Scientist: The target is isoprenyl transferase: MRLNNLQLKNNLNLSNKLDKERIPEHIAIIMDGNGRWATKKGLPRSFGHNKGVSVLKEIIKASKNIDCKVLTVYAFSTENWIRPSNEVDFLINLFEKVLKKEISEIHQESIKIKFIGDLSPLPNSLKLLIKSSEALTNNNKKFTLNICVNYGGRQEIVKAAKEIAIKSSSGKIKPSDIDEQLFNSELLTKGSMDPELLIRTSGEKRISNFLLWQLAYSEIYVTDVLWPDFTESEFLKAIIDYQSRNRRFGGIESLSNESFEDSCYSSLSKND

The starting nanobody, numbered sequentially along its chain, is: EVQLVESGGGLVQAGGSLRLSCVASGIITDDDFLAWYRQPPGNERDWVATILRKTIVYADSVKGRFTVSRDNAKNTLYLQMNSLEPEDTATYYCWDVLKDIWGQGTLVTVSS

Here is the predicted structure of the unmutated complex.
């Protein structure tokens, strides 16, 4: 991707504003607005999806450059299957094409790639490609990219509950052993800390069945920018906003002297 | 376009060894993402091993028994299979992952 001189200058300025000691270790993104973007420009919806892939590549690179450790992206929800079959087929073919093109570079850059969701309805060729890609990258430790495909948070929770029930009925665990740590060990995001920051593009202020368990304590950043227009600058702005939020509860005892501190009000700040 | 041809399959007794070859009609380099898969009778294809550059990864079921190597001068990928078990009976396929090109397969039968 080529950046002009103004974009490079803006990125450097924003990068200099980052507190490098407070980078979110795990960032989750709902990449919304590809179709709306194409429609606004009078283009087929496929053009928005293609542009969205280019944006994702830029954000993966930006994430690594700031030493973020995990990026989780919502590529397809379970609800996306209700779209016209030709659009669904296009998205699946685009996914396969992009994975083929990019997997060698992903591995060379020490990225572990994981696919999260119900892969059973995908074409067999794509399932084999996914399996080989996960196997190839499994021992990479610098950065993890989680791609949520045919994913639903409610469905994931139900599946975890079923696995726990099976283990309990077979005597491997007792009901009294069930706690948040055990439950978390049955989720597809196990091995990574929960996201500290959720970014949603396209202006919608809802979770859309994404990572319902894992987002319990995440800061939420919503931008009106459509995913194809999302840039490294917009990504850095989201992180700067995250860093500006009040984090005093870890040390609140030293700050809660004679009166209630206003630190309890800032966790849902609307600025930025 | 690259074509892949597997050979070296056959009947072998349990505990025996076999070496499979996958010859490409075009140039193979270290940058090619290559894999071995196998399809046991009546089952789906199972991943066996993957090679890209210096990285070689094996399925748990074959670790320590199977070895992948590549001879770029001969445009050939090898699968050395030792300590074979009846459960290793399958048609073995070589796959160029990025080009999505499969060989025709070579049958390995391991008798007890």
């Amino acid at each position: 991707m080529r950046l002009n001189n103004l974009q490079l200058k803006n990125n450097l300025n924003l990068s200099n504003k980052l507190d490098k000691e407070r980078i979110p270790e795990h960032i989750a993104i709902i990449m919304d607005g590809n179709g709306r973007w194409a429609t606004k420009k009078g283009l087929p919806r496929s053009f928005g999806h293609n542009k969205g892939v280019s944006v994702l590549k830029e954000i993966i690179k930006a994430s690594k450059n700031i030493d973020c450790k995990v990026l989780t992206v919502y590529a397809f929800s379970t609800e996306n299957w209700i779209r016209p079959s030709n659009e669904v087929d296009f998205l699946i073919n685009l996914f396969e094409k992009v994975l083929k093109k990019e997997i060698s570079e992903i591995h060379q850059e020490s990225i572990k790639i994981k696919f999260i969701g119900d892969l059973s309805p995908l074409p067999n060729s794509l399932k084999l490609l996914i399996k080989s890609s996960e196997a190839l990258t499994n021992n990479n430790k610098k950065f993890t990219l989680n791609i949520c495909v045919n994913y639903g948070g409610r469905q994931e929770i139900v599946k975890a509950a079923k696995e726990i029930a099976i283990k309990s009925s077979s005597g491997k665990i007792k009901p009294s052993d069930i706690d948040e740590q055990l439950f978390n060990s049955e989720l597809l995001t196990k091995g990574s800390m929960d996201p500290e920051l959720l970014i949603r593009t396209s202006g919608e202020k809802r979770i859309s069945n994404f990572l319902l368990w894992q987002l319990a304590y995440s800061e939420i950043y919503v931008t009106d920018v459509l995913w194809p227009d999302f840039t490294e600058s917009e990504f850095l702005k989201a992180i700067i906003d995250y860093q500006s939020r009040n984090r005093r509860f870890g040390g609140i005892e030293s700050l809660s002297n004679e009166s209630f501190e206003d630190s309890c009000y800032s966790s849902l700040s609307k600025n930025d | 376009e690259v074509q892949l041809v597997e050979s070296g399959g056959g009947l072998v007794q349990a505990g025996g060894s076999l070496r499979l070859s996958c010859v490409a009609s075009g140039i193979i380099t270290d940058d090619d993402f290559l894999a071995w898969y196998r399809q046991p009778p009546g089952n789906e294809r199972d991943w066996v091993a993957t090679i890209l550059r210096k990285t070689i990864v094996y399925a748990d079921s074959v670790k320590g028994r199977f070895t992948v190597s590549r001879d770029n001068a001969k445009n050939t990928l090898y699968l050395q299979m030792n300590s074979l078990e009846p459960e290793d009976t399958a048609t073995y396929y070589c796959w160029d992952v990025l080009k999505d090109i499969w060989g025709q397969g070579t049958l390995v039968t391991v008798s007890s």

Colleague: Every structure and outcome here is a prediction, with no measurement behind it.

Scientist: The first design is Asp31Thr/Leu98Glu. In the binder, Asp31 of CDR1 has no steady target contact, while Leu98 of CDR3 rests against target Lys100. What happens?

Colleague: It ranks worse than the start, and no reliable bound pose emerges. Glutamate beside a lysine looks attractive, but leucine may better suit the lysine's hydrocarbon stem. Either edit could be responsible.

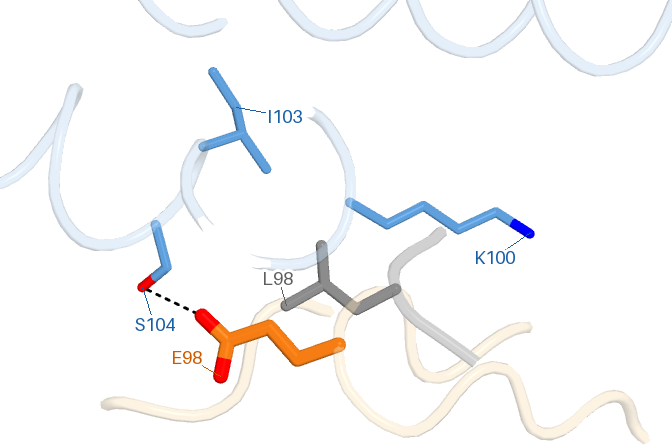
Leu98Glu is shown near target Lys100, Ile103 and Ser104, with the old side chain gray, the new one orange and target residues blue. The close-ups each come from a single predicted structure, whose polar contacts are dashed; the discussion ignores those that don't recur across predictions.

Scientist: What about Leu52Met/Val57Ile in CDR2? Leu52 touches target Ser104 and Leu136, and Val57 touches target Ala135.

Colleague: The calculation disfavors it and cannot place the binder with confidence. Both edits keep hydrophobic character, so shape may be the problem at one or both positions.

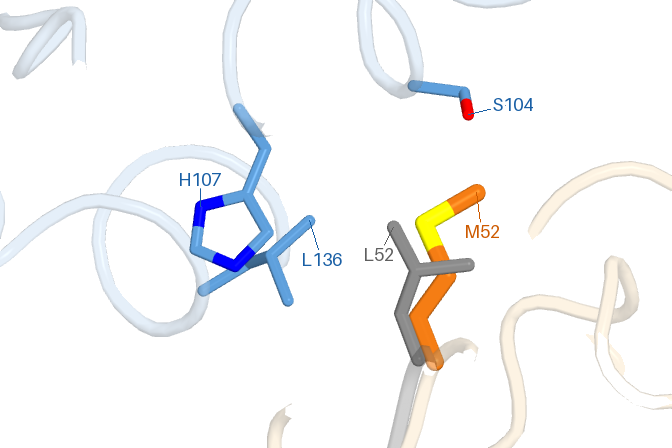
Leu52Met is shown with target Ser104, His107 and Leu136.

Scientist: And Val97Thr/Asp100Glu in CDR3? Val97 grazes target Lys100 and Leu129. Binder Asp100 forms a salt bridge with that lysine but lies near the target's negatively charged Glu96.

Colleague: It ranks about level, so the start remains the running best. Thr97 meets target Leu129 and Ser132, while Glu100 keeps the salt bridge and reaches target Ser125. The binder's Leu98 backbone gains a hydrogen bond to target Lys100, but its Tyr37 loses one to target Leu128, and some packing goes too. Gains and losses may cancel, and the like charges remain close.

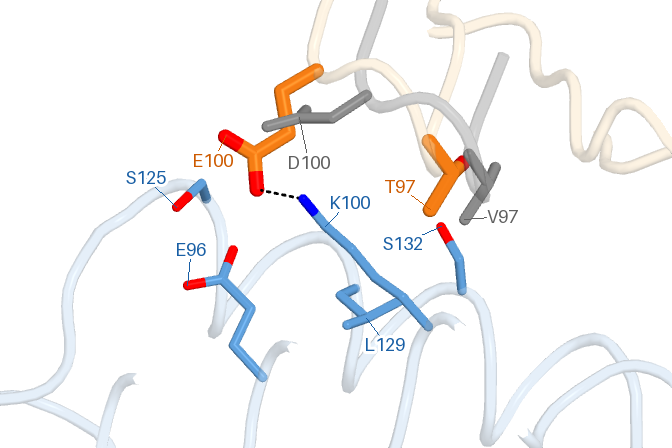
Val97Thr/Asp100Glu is shown with target Glu96, Lys100, Ser125, Leu129 and Ser132.

Scientist: How does Phe33Lys/Leu52Ile fare? Phe33 in CDR1 lies against target Ile103, Ser132 and Leu136, sharing that leucine with binder Leu52.

Colleague: It comes out behind in the prediction, without a dependable pose. Putting a charge where an aromatic ring covers a largely hydrophobic patch is plausibly costly, though this design cannot separate the edits.

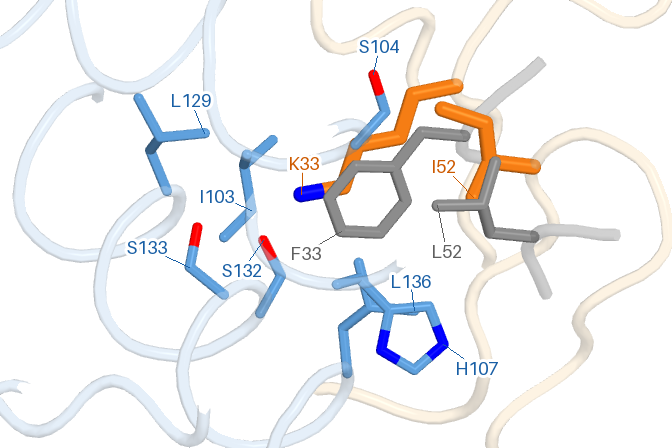
Phe33Lys/Leu52Ile is shown with target residues including Ile103, Ser104, Ser132 and Leu136.

Scientist: Take Leu52Ser alone, replacing the leucine beside target Ser104 and Leu136.

Colleague: That ranks worse, and the binder's placement is uncertain. A small polar serine probably cannot replace leucine's hydrophobic contact with target Leu136.

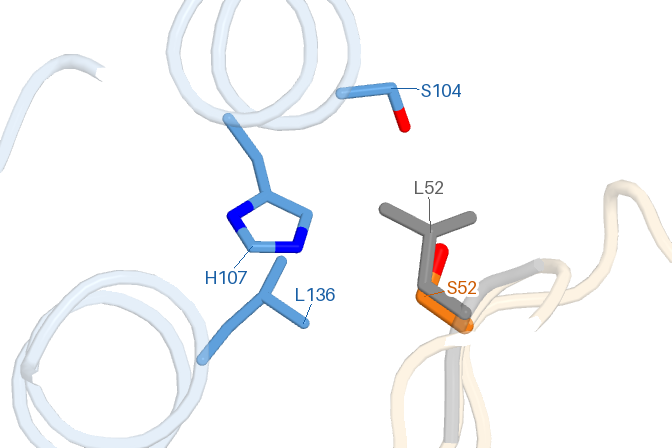
Leu52Ser is shown beside target Ser104, His107 and Leu136.

Scientist: What of Thr50His/Val97Tyr? Thr50 in CDR2 touches target Leu136, and Val97 only brushes target Lys100 and Leu129.

Colleague: The pair is disfavored by the calculation. There is no trustworthy pose to read contacts from, but both edits introduce rings, and either might crowd the target's helix.

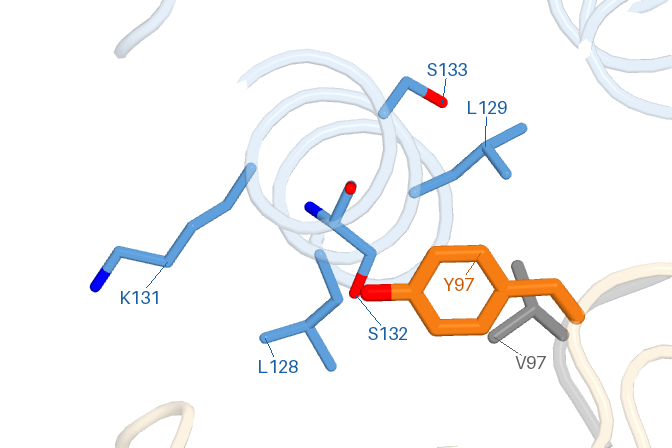
Val97Tyr is laid onto the earlier design's pose, near target Leu128, Leu129, Lys131, Ser132 and Ser133.

Scientist: And Leu52Ile by itself, at that same contact with target Ser104 and Leu136?

Colleague: It falls behind the running best, with no convincing pose. Isoleucine matches leucine in size but branches closer to the backbone, which suggests that this site reads shape as well as hydrophobicity. It also means Phe33Lys need not explain the earlier paired result.

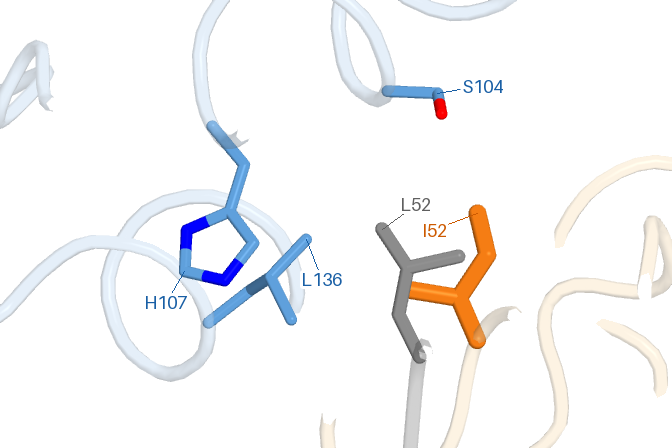
Leu52Ile is shown with target Ser104, His107 and Leu136.

Scientist: Next is Thr50Ile/Trp95Lys. Thr50 contacts target Leu136, and Trp95 in CDR3 covers target Leu128 and Leu129.

Colleague: The ranking hardly moves, and neither edit is kept. Ile50 only skims target Ser132, Ala135 and Leu136, and Lys95 has no steady contact. Binder Tyr37 loses its hold on target Leu128. However, binder Leu98 gains target Ile103, and binder Asp100 no longer sits close to target Glu96, so these shifts may offset the losses.

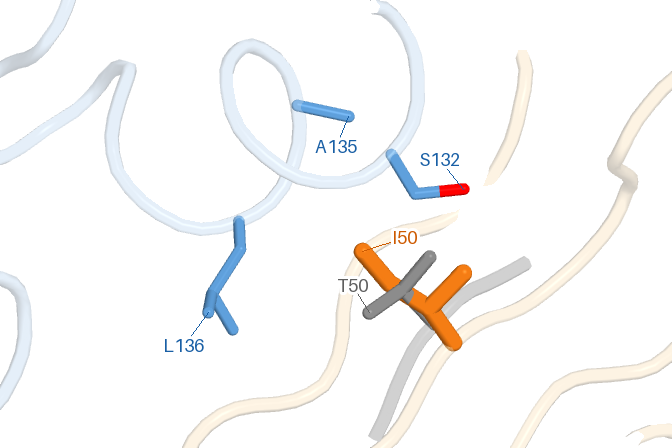
Thr50Ile is shown with target Ser132, Ala135 and Leu136.

Scientist: How about Val57Thr/Asp100Trp? Val57 rests on target Ala135, and binder Asp100 pairs with target Lys100, close to target Glu96.

Colleague: This comes out ahead in the prediction and becomes the running best. Thr57 keeps the Ala135 contact and adds a hydrogen bond to its backbone. Trp100 gives up the salt bridge but spreads over target Glu96, Lys100, Ser125 and Leu129, and binder Val97 now meets target Ser132. The hydrogen bond, broader packing and relief of charge repulsion could all help, so neither edit gets sole credit.

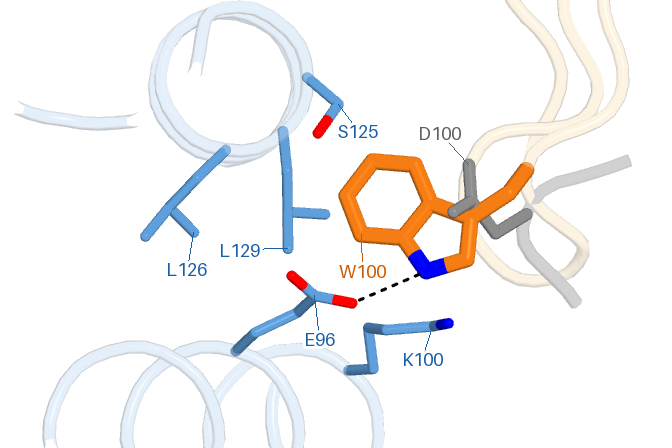
Asp100Trp is shown with target Glu96, Lys100, Ser125, Leu126 and Leu129.

Scientist: On that background, what does Ala35Tyr do? Ala35 in CDR1 just reaches target Ser132.

Colleague: It ranks far worse, and no reliable pose is found. Alanine's light contact need not mean spare room, and tyrosine probably cannot fit so close to the helix.

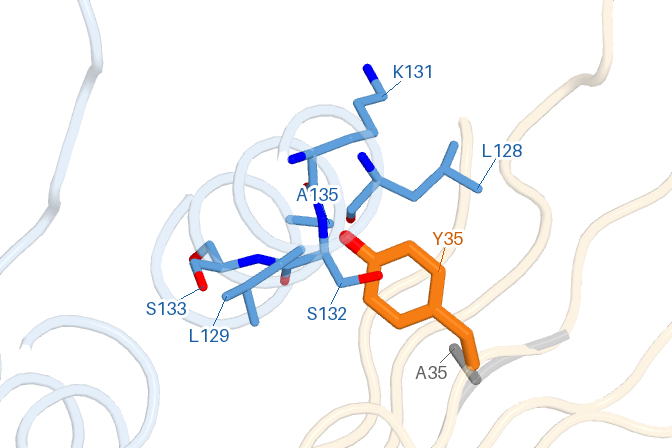
Ala35Tyr is laid onto the earlier design's pose, near target residues including Leu128, Lys131, Ser132 and Ala135.

Scientist: And Leu52Val, shortening the side chain that meets target Ser104 and Leu136?

Colleague: The calculation strongly disfavors it and leaves the pose unresolved. With serine and isoleucine also behind, as is methionine in a pair, the likely need is leucine's particular reach and branching.

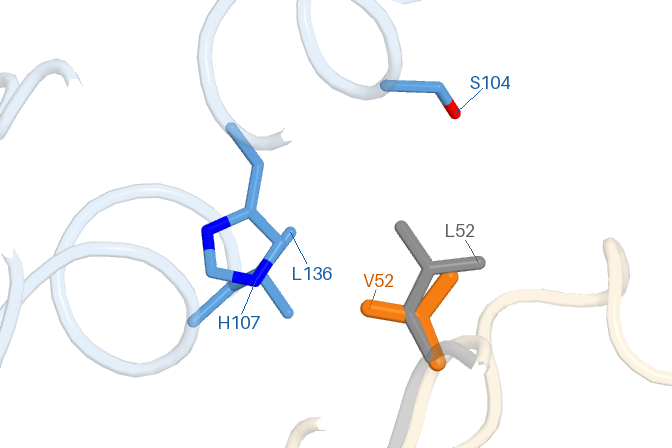
Leu52Val is laid onto the earlier design's pose, beside target Ser104, His107 and Leu136.

Scientist: What about Thr50Val, where the threonine touches target Leu136?

Colleague: It ranks better and joins the running best. Val50 sits against target Ser132, Ala135 and Leu136, and the binder's framework Asp46 gains a salt bridge to target Lys131. Swapping a hydroxyl for a methyl probably suits this mostly nonpolar spot while adding little bulk. The larger isoleucine and histidine bring no gain, though each comes with another edit.

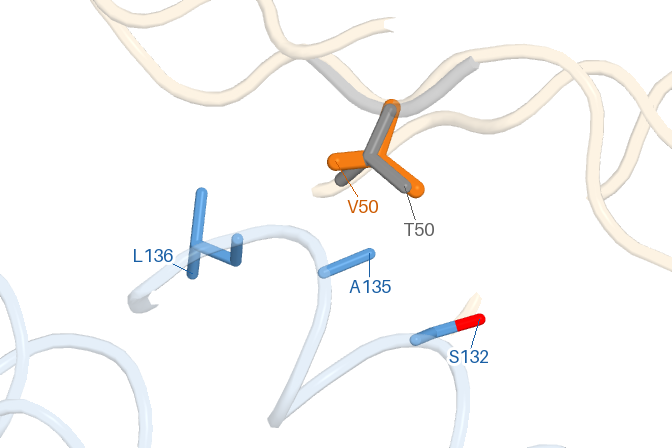
Thr50Val is shown with target Ser132, Ala135 and Leu136.

Scientist: How does Val97Leu do? In the running best, Val97 lies against target Ser132.

Colleague: It comes out far behind. Leu97 makes only glancing contact with target Lys100, Leu128, Leu129 and Ser132. Binder Trp100 trades target Lys100 for Leu128, which binder Trp102 loses. Binder Phe33 and Arg53 gain target Leu129 and Gln108, respectively. The longer side chain may unsettle CDR3, but the contacts do not readily explain so large a drop.

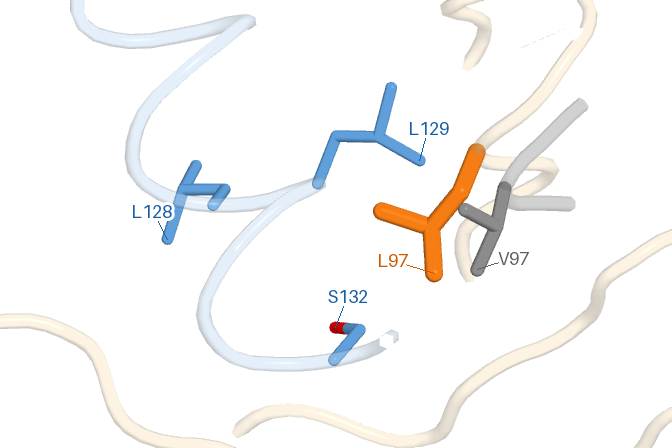
Val97Leu is shown with target Leu128, Leu129 and Ser132.

Scientist: And Thr55Ser in CDR2? Thr55 hydrogen-bonds to target His107 and touches both it and target Leu136.

Colleague: That is disfavored by the calculation. Ser55 keeps its interactions with His107 but loses Leu136, which suggests that threonine's methyl group supplies useful packing.

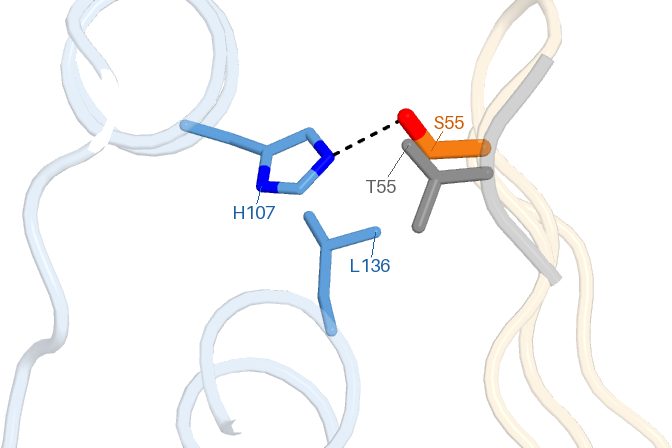
Thr55Ser is shown with target His107 and Leu136.

Scientist: Which design is best overall?

Colleague: Thr50Val/Val57Thr/Asp100Trp ranks far better than the start, with moderate confidence in its predicted interface. Its sequence is: EVQLVESGGGLVQAGGSLRLSCVASGIITDDDFLAWYRQPPGNERDWVAVILRKTITYADSVKGRFTVSRDNAKNTLYLQMNSLEPEDTATYYCWDVLKWIWGQGTLVTVSS

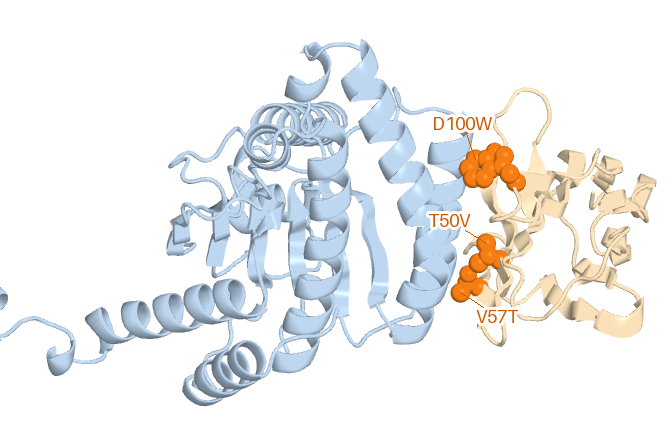
The whole final complex is shown with the target pale blue, the binder pale orange and the Thr50Val/Val57Thr/Asp100Trp side chains as orange spheres.

Scientist: So what does this target want from a binder?

Colleague: The predictions favor closely fitted, mostly hydrophobic cover for its helices. Around target Leu136, that means binder Phe33, a compact Val50, leucine specifically at 52, and Thr55, which also hydrogen-bonds to target His107. Binder Tyr37, Trp95 and Trp102 cover target Leu128, although Trp95 can be replaced in one paired design without a net loss. Binder Asp46 and Trp47 engage target Lys131. As a pair, Thr57 bonding to the target's Ala135 backbone and a broad, neutral Trp100 beside target Glu96 and Lys100 are also favored.

The predictions argue against extra bulk at binder positions 35 and 97, reshaping Leu52 or trimming Thr55. New charges at binder positions 33 and 98 look doubtful too, though that evidence comes only from paired edits.